The target was the ferrous iron transporter FeoA-like domain-containing protein.

Target sequence: MKTLGDVAVGDSSVIVKLHGTGALRRHLMDMGLIKGTAFKVVKVAPLGDPVQITVRGYELSIRKEEAAIVEVE

Starting binder sequence: SRRERRRLLRRRLEALIRRAERGEVSYDEVLNTARFLRALASSPEEREDLSMLVDNIARVMAKGGPEAREFLIKLLRFNEARIFGDQ

The predicted pose of the binder on its target:
């Protein structure tokens, strides 16, 4: 499974789905991380956490653990 | 106590979110409140998460646009869950 955490800085991809359950997953989806949405990885901190992306025109920083539940193309 | 501070942080963040949902706060108030919460963080993990929130708020403010307010509200809800939820 390819995740958001596997996307190189400067690359774009498309959301396939979010895994897991709970409020965190729901809130990520509410912000636009849903099937078919494009995003771009803008920056990744040296240890791989956090990951900064652009989605729907806004920048969002997410934790490595959060990136791991986001399946991408 | 750490537990009491954590409850205070959550209560203040929830209050901010509700005011934002009603259109009762400016972007500057949201940013300043988040900075205040960061200063009150009771653990390194809370401080780190609140620092990310402060940065993200500032970036939404700088971008602006017709969806900025709604994105900001969802960002606040996401961070409430990240910091205080399901532990």
């Amino acid at each position: 499974m390819k995740t958001l955490g596997d996307v190189a800085v400067g690359d774009s991809s498309v959301i396939v789905k979010l895994h897991g359950t709970g409020a965190l997953r729901r809130h990520l989806m509410d912000m636009g991380l849903i099937k078919g949405t494009a995003f771009k990885v803008v920056k990744v901190a040296p240890l791989g956490d956090p990951v900064q992306i652009t989605v729907r025109g806004y920048e969002l920083s997410i934790r490595k653990e959060e990136a791991a539940i986001v399946e991408v193309e | 106590s750490r537990r009491e501070r954590r409850r205070l942080l959550r209560r203040r963040l929830e209050a901010l979110i509700r005011r934002a949902e009603r259109g009762e706060v400016s972007y500057d108030e949201v940013l300043n409140t988040a900075r205040f919460l960061r200063a009150l963080a009771s653990s390194p993990e809370e401080r780190e998460d609140l620092s990310m929130l402060v940065d993200n708020i500032a970036r939404v403010m700088a971008k602006g646009g017709p969806e900025a307010r709604e994105f900001l509200i969802k960002l606040l809800r996401f961070n409430e869950a990240r910091i205080f939820g399901d532990q």

All structures and effects on binding described here are a model's predictions, plausible but never measured.

## Trial 1: The loop after helix 3

Gly65Ser was predicted to diminish binding relative to the starting minibinder, which remained the reference (the best design so far). Both residues only grazed target Tyr58, but binder Gly64 lost its backbone hydrogen bond to that tyrosine and binder Glu67 stopped packing against it. Serine may have reshaped the loop, at a cost that a new hydrogen bond from binder Lys63 to the target's Gly57 backbone did not repay.

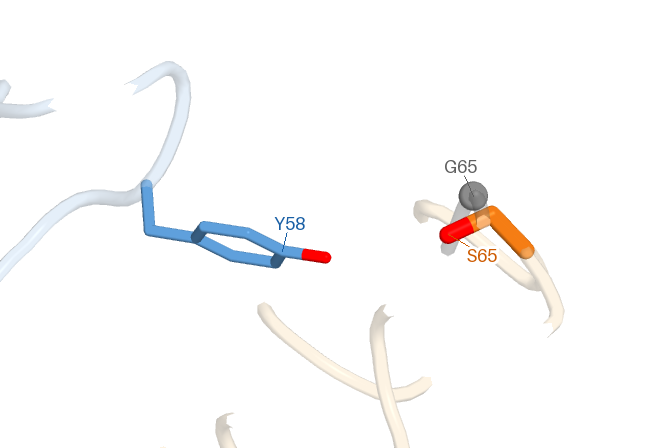
Gly65Ser beside target Tyr58, with the old residue in gray, the new in orange and the target in blue. The close-ups each come from a single predicted structure, whose polar contacts are dashed; the text follows the consensus of the predictions, so the two can differ.

## Trial 2: Helices 3 and 4

Glu48Ile/Met52Phe/Lys63Leu/Phe78Tyr scored far below the reference and could not be placed reliably on the target. Binder Phe78 had occupied a largely nonpolar patch including target Leu24, Leu28 and Met31. A hydroxyl might be unwelcome there, but any of the mutations could have been responsible.

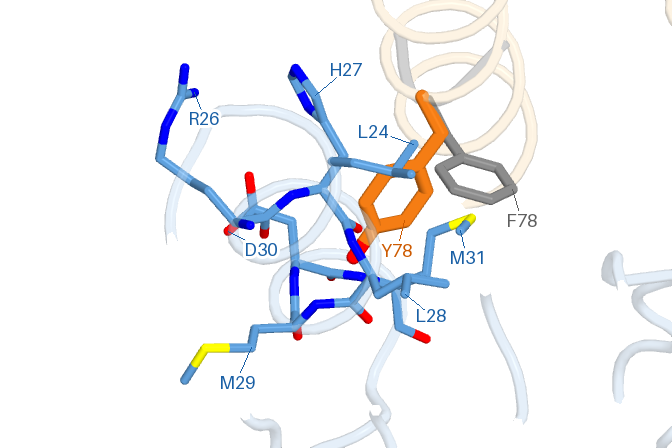
Phe78Tyr overlaid on the reference pose, near target Leu24, His27, Leu28 and Met31.

## Trial 3: Charges and a tyrosine

Glu48Arg/Glu67Ser/Ala68Tyr/Arg82Lys was predicted to be strongly deleterious. Binder Glu67 and Ala68 had rested against target Tyr58, while binder Arg82 had bonded to the target's Ser61 backbone and Glu66. Either site could have suffered, but no dependable pose emerged to show which.

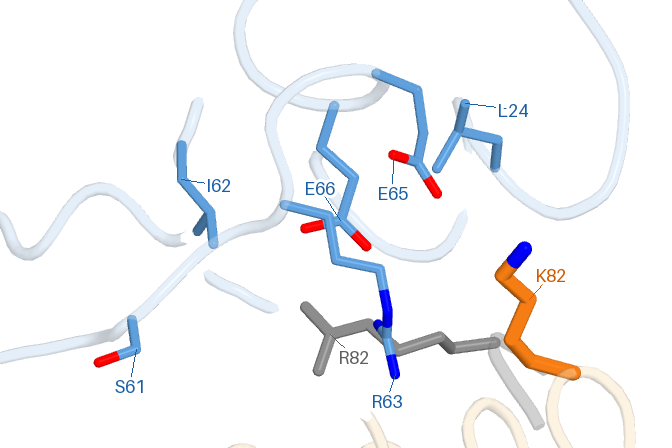
Arg82Lys with target Ser61, Arg63 and Glu66.

## Trial 4: More compact side chains

Met52Ile/Arg59Ser/Phe78Leu was predicted to boost binding and became the reference. Binder Ile52 kept only target Pro50 among methionine's partners, and Ser59 replaced a salt bridge to target Glu59 with a hydrogen bond. Binder Leu78 covered just target His27 and Leu28, part of phenylalanine's wider footprint. Compact side chains may have let the helices settle better, though the contacts alone did not explain the gain or single out a mutation.

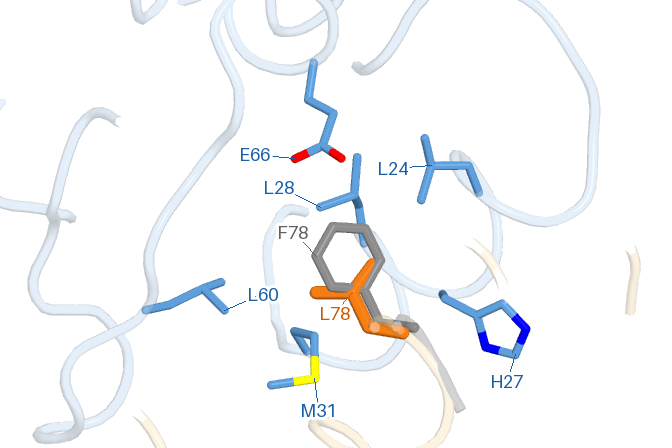
Phe78Leu among target Leu24, His27, Leu28 and Met31.

## Trial 5: Position 48

Glu48Phe scored above the reference and was carried forward. The glutamate had formed a salt bridge with target Arg63, whereas the ring lay against target Asp49, Pro50 and Arg63. Proline and arginine both offer good surfaces for aromatic packing, which plausibly outweighed the lost charge pair. Binder Asn56 also traded a hydrogen bond to target Ser61 for one to the target's Glu59 backbone.

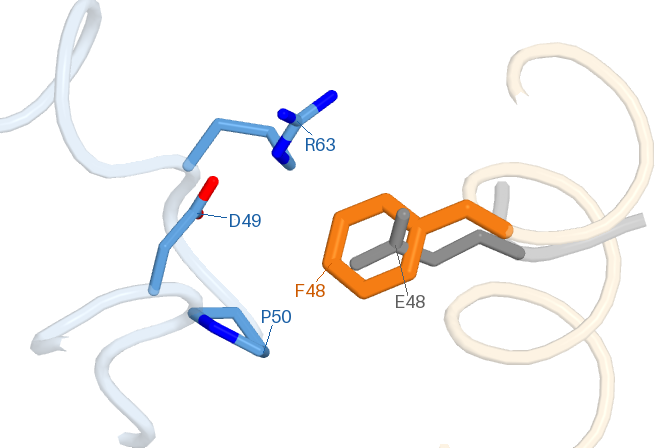
Glu48Phe beside target Asp49, Pro50 and Arg63.

## Trial 6: Position 71

The effect of Phe71Trp was predicted to be neutral, so phenylalanine stayed. Tryptophan preserved the packing with target Met31 and Tyr58 and also reached target Val55. The site apparently had room for a larger ring without rewarding it.

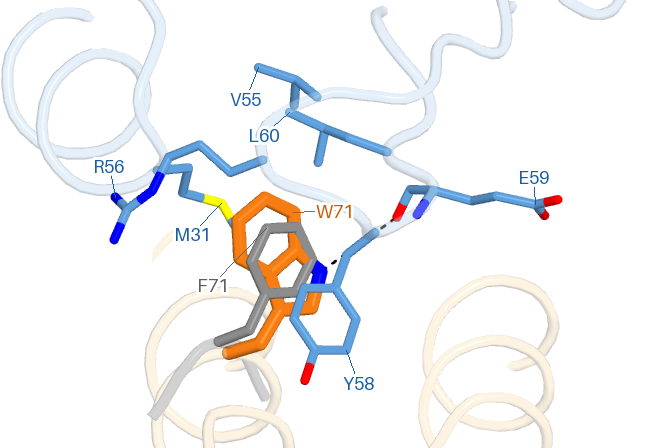
Phe71Trp with target Met31, Val55 and Tyr58.

## Trial 7: Redistributing charge

With Asn56Arg/Lys74Tyr/Leu78Glu, predicted binding diminished sharply, and the binder's placement became uncertain. Binder Asn56 had hydrogen-bonded to the target backbone at Glu59 and Ser61, where arginine may have been too long. Binder Glu78 would also have brought charge to nonpolar target Leu28 and Met31. Neither explanation was tested alone.

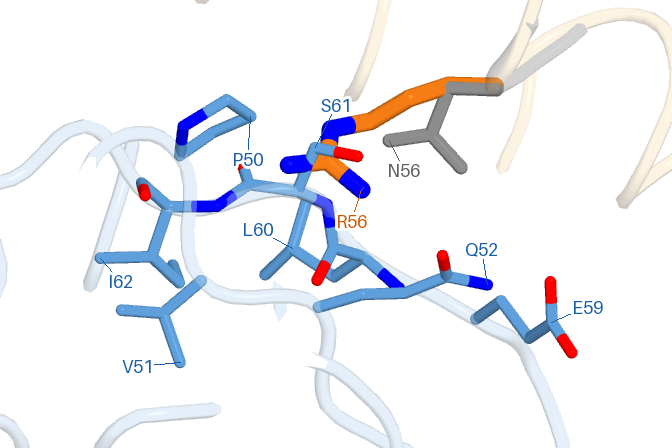
Asn56Arg superimposed on the reference pose, near target Glu59, Leu60 and Ser61.

## Trial 8: Positions 48, 52, 68 and 69

Phe48Ile/Ile52Met/Ala68His/Arg69Phe scored below the reference. Binder Ile48 touched only target Arg63, although Met52 reached target Ser61 and Arg63 again. Binder His68 hydrogen-bonded to target Tyr58, but binder Val60 and Gly64 lost their hold on it, and position 69 had no lasting contact before or after. Losing the ring at 48 and disturbing the tyrosine's surroundings were both plausible costs.

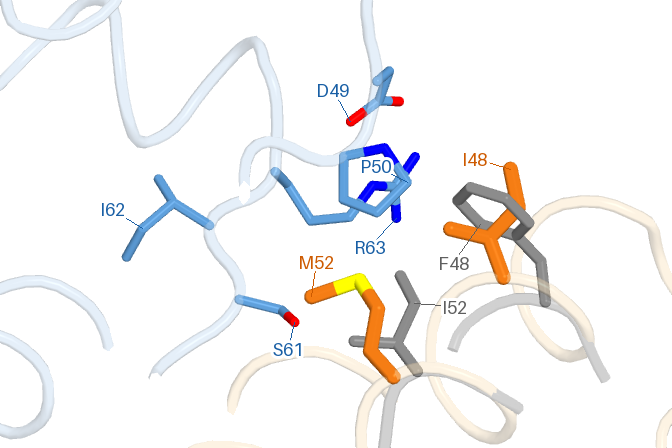
Ile52Met and Phe48Ile with target Asp49, Pro50, Ser61 and Arg63.

## Trial 9: Position 64

On its own, Gly64Asn was predicted to be highly deleterious. The backbone hydrogen bond to target Tyr58 disappeared, and asparagine found no stable partner. Binder Asn56, Ser59 and Val60 also lost contacts with target Tyr58 or Glu59. Glycine permits backbone angles that other residues resist, and this loop probably depended on that freedom.

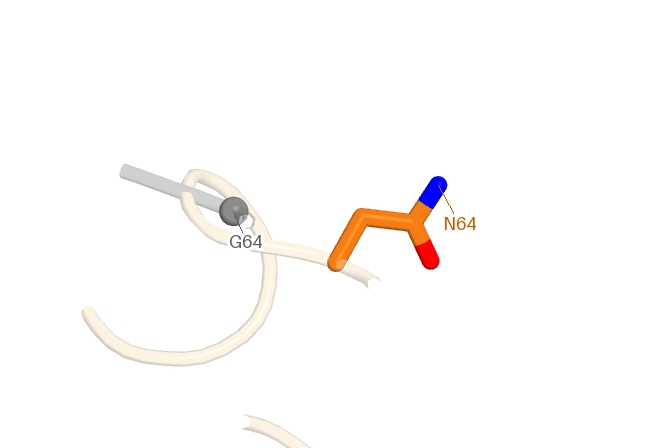
Gly64Asn, with no target residue near enough to be drawn.

## Trial 10: Helix 3 and the loop

Asn56Ser/Lys63Leu/Gly65Trp scored far below the reference, yielding no trustworthy complex. Serine may have been too short to reproduce binder Asn56's bonds to the target backbone, and tryptophan may have strained the loop near target Tyr58. These effects could not be separated.

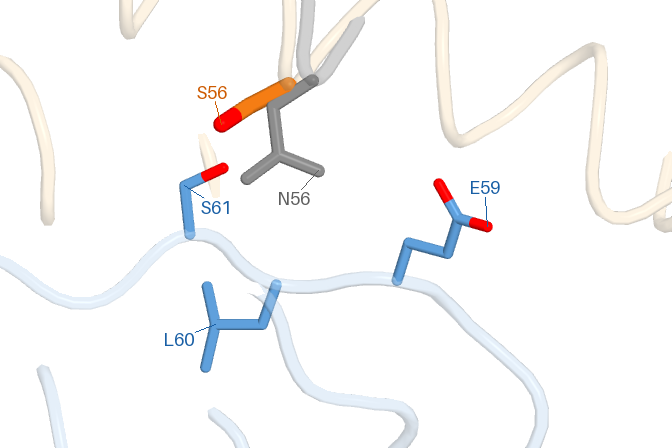
Asn56Ser placed on the reference pose, beside target Glu59, Leu60 and Ser61.

## Trial 11: The loop and helix 4

Gly64Leu/Glu67Met/Lys74Asp/Leu78Val was predicted to diminish binding greatly, and its pose was unresolved. It removed the glycine implicated in trial 9 and the glutamate that had paired with target Arg56. Binder Asp74 might also have repelled target Asp30, against which the lysine had packed.

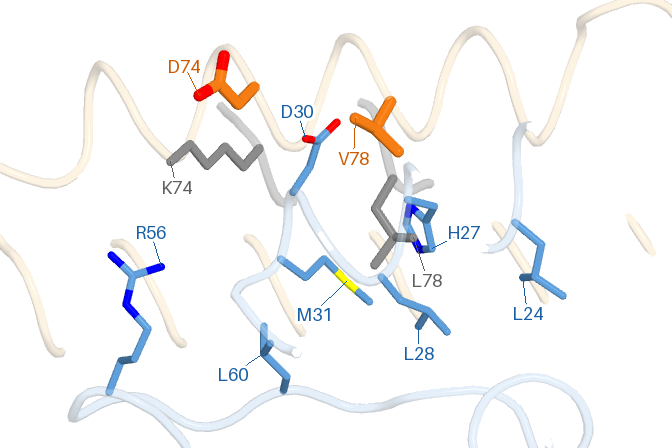
Leu78Val and Lys74Asp with target His27, Leu28, Asp30 and Met31.

## Trial 12: Position 82

The single mutation Arg82Ser scored far below the reference. Serine still touched target Arg63, but the salt bridge to target Glu66 became a hydrogen bond, and the bond to the target's Ser61 backbone vanished. Binder Phe48 also parted from target Arg63. Arginine's reach and charge seemed to matter because they engaged the strand and the acid together.

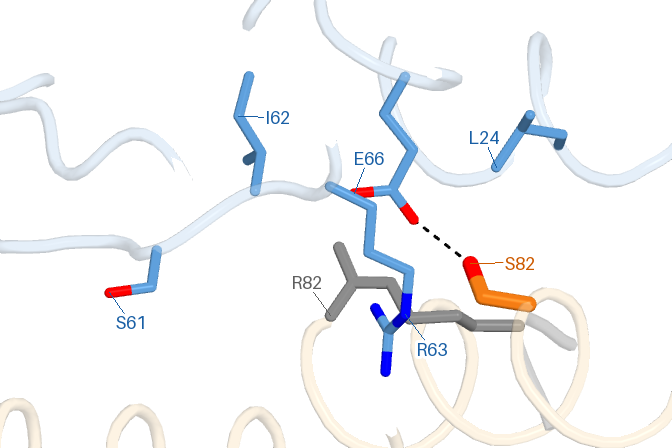
Arg82Ser near target Ser61, Arg63 and Glu66.

## Trial 13: Position 78

Leu78Met was predicted to be deleterious. Methionine retained target His27 and Leu28, but both it and binder Lys74 lacked the earlier contact with target Met31. Binder Arg82 also lost its bond to the target's Ser61 backbone. Leucine's branched shape may have seated helix 4 better than a flexible chain did.

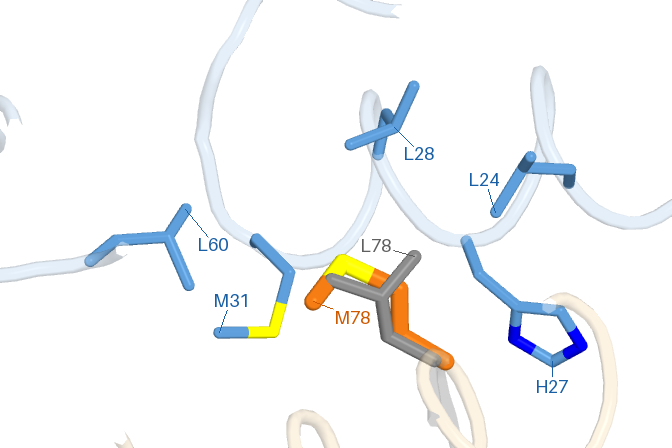
Leu78Met among target His27, Leu28 and Met31.

## Trial 14: Redistributing bulk

For Phe48Gln/Ile52Trp/Asn56Ser/Phe71Val, the predicted effect was severely deleterious. Binder Trp52 spread over target Asp49, Pro50, Ser61 and Arg63, but binder Gln48 and Ser56 hardly reached the target. Binder Val71 kept target Tyr58 while losing target Met31. Broader packing at one position apparently could not offset losses at the others.

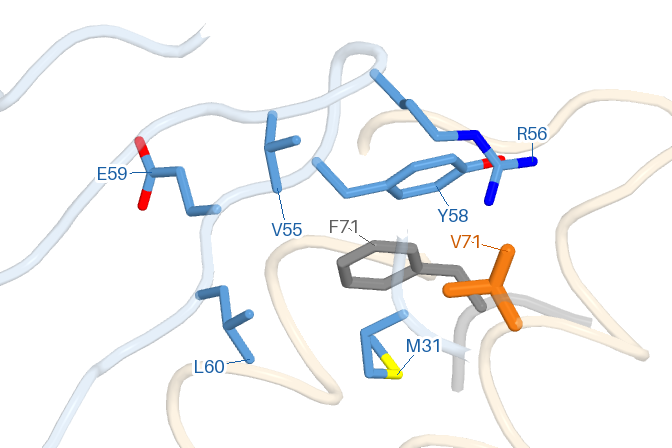
Phe71Val with target Met31, Val55 and Tyr58.

## Trial 15: Helices 1 to 3

Arg3Ala/Glu14Arg/Tyr27Ala/Asn56Asp was predicted to be beneficial and became the reference. Of these binder positions, only 56 consistently met the target. Aspartate gave up the bond to the target's Glu59 backbone but engaged both the backbone and side chain of target Ser61, while binder Ser59 regained its hydrogen bond to target Glu59. A carboxylate suits neighboring amide and hydroxyl donors, although the other mutations could have contributed through the binder's fold or charge.

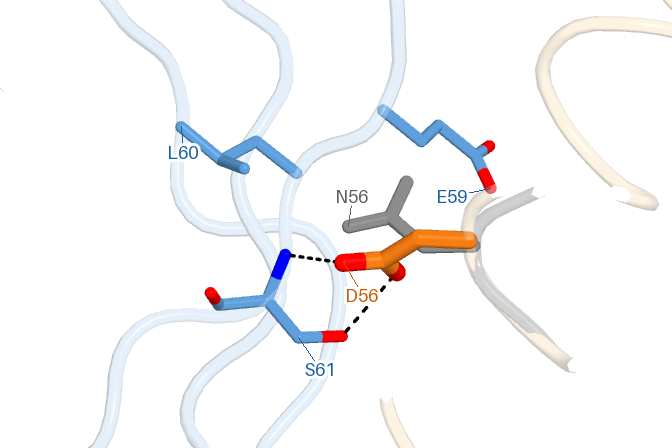
Asn56Asp beside target Glu59, Leu60 and Ser61.

## Trial 16: Positions 49, 63, 78 and 82

Asp49Glu/Lys63Asp/Leu78Val/Arg82Gln scored far below the reference and gave no credible binding pose. It altered the binder's salt-bridge partners for target Arg63 and Glu66, along with residues that had packed against target Tyr58 and Leu28. Trial 12 made the loss of Arg82 a likely contributor.

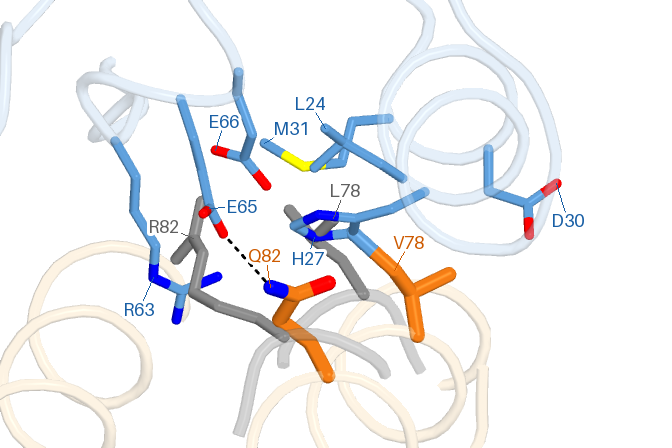
Arg82Gln and Leu78Val with target His27, Met31, Arg63 and Glu66.

## The resulting design and the target's preferences

The best design came from trial 15 and scored far above the start, with a confidently predicted interface. It carried Arg3Ala/Glu14Arg/Tyr27Ala/Glu48Phe/Met52Ile/Asn56Asp/Arg59Ser/Phe78Leu.

Final binder sequence: SRAERRRLLRRRLRALIRRAERGEVSADEVLNTARFLRALASSPEERFDLSILVDDIASVMAKGGPEAREFLIKLLRLNEARIFGDQ

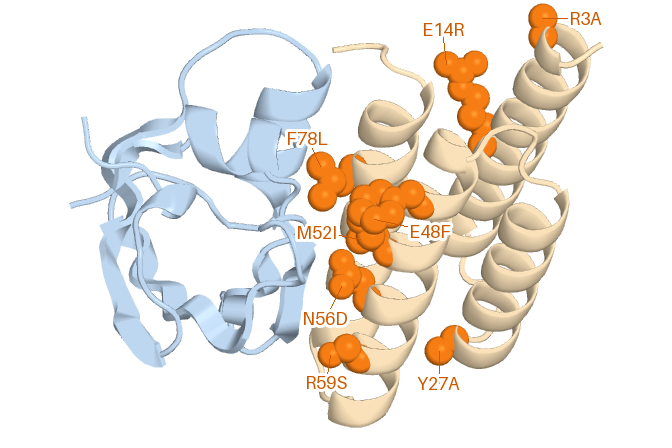
The final complex, with the target in pale blue, the binder in pale orange and side chains that differ from the start as orange spheres.

Along the target's stretch from Glu59 to Ser61, the predictions favored short polar side chains: aspartate or asparagine at binder position 56 and serine at 59, both judged only within groups of mutations. Around target Pro50 and Arg63, they favored an aromatic ring at binder 48, accompanied by a compact hydrophobic residue at 52 and the retained salt bridge from binder Asp49. Binder 82 did best as arginine, spanning the target's Ser61 backbone and Glu66.

Target Tyr58 was best accommodated with glycines at binder 64 and 65, amid packing from binder Val60, Lys63, Glu67, Ala68 and an aromatic residue at 71. For the patch formed by target His27, Leu28 and Met31, the predictions favored leucine at binder 78.

The clearest changes to avoid were replacing either loop glycine, shortening Arg82 and exchanging Leu78 for methionine. Additional contact was an unreliable guide, since the predictions favored side chains that fitted their sites while preserving the hydrogen bonds to target Tyr58 and Ser61.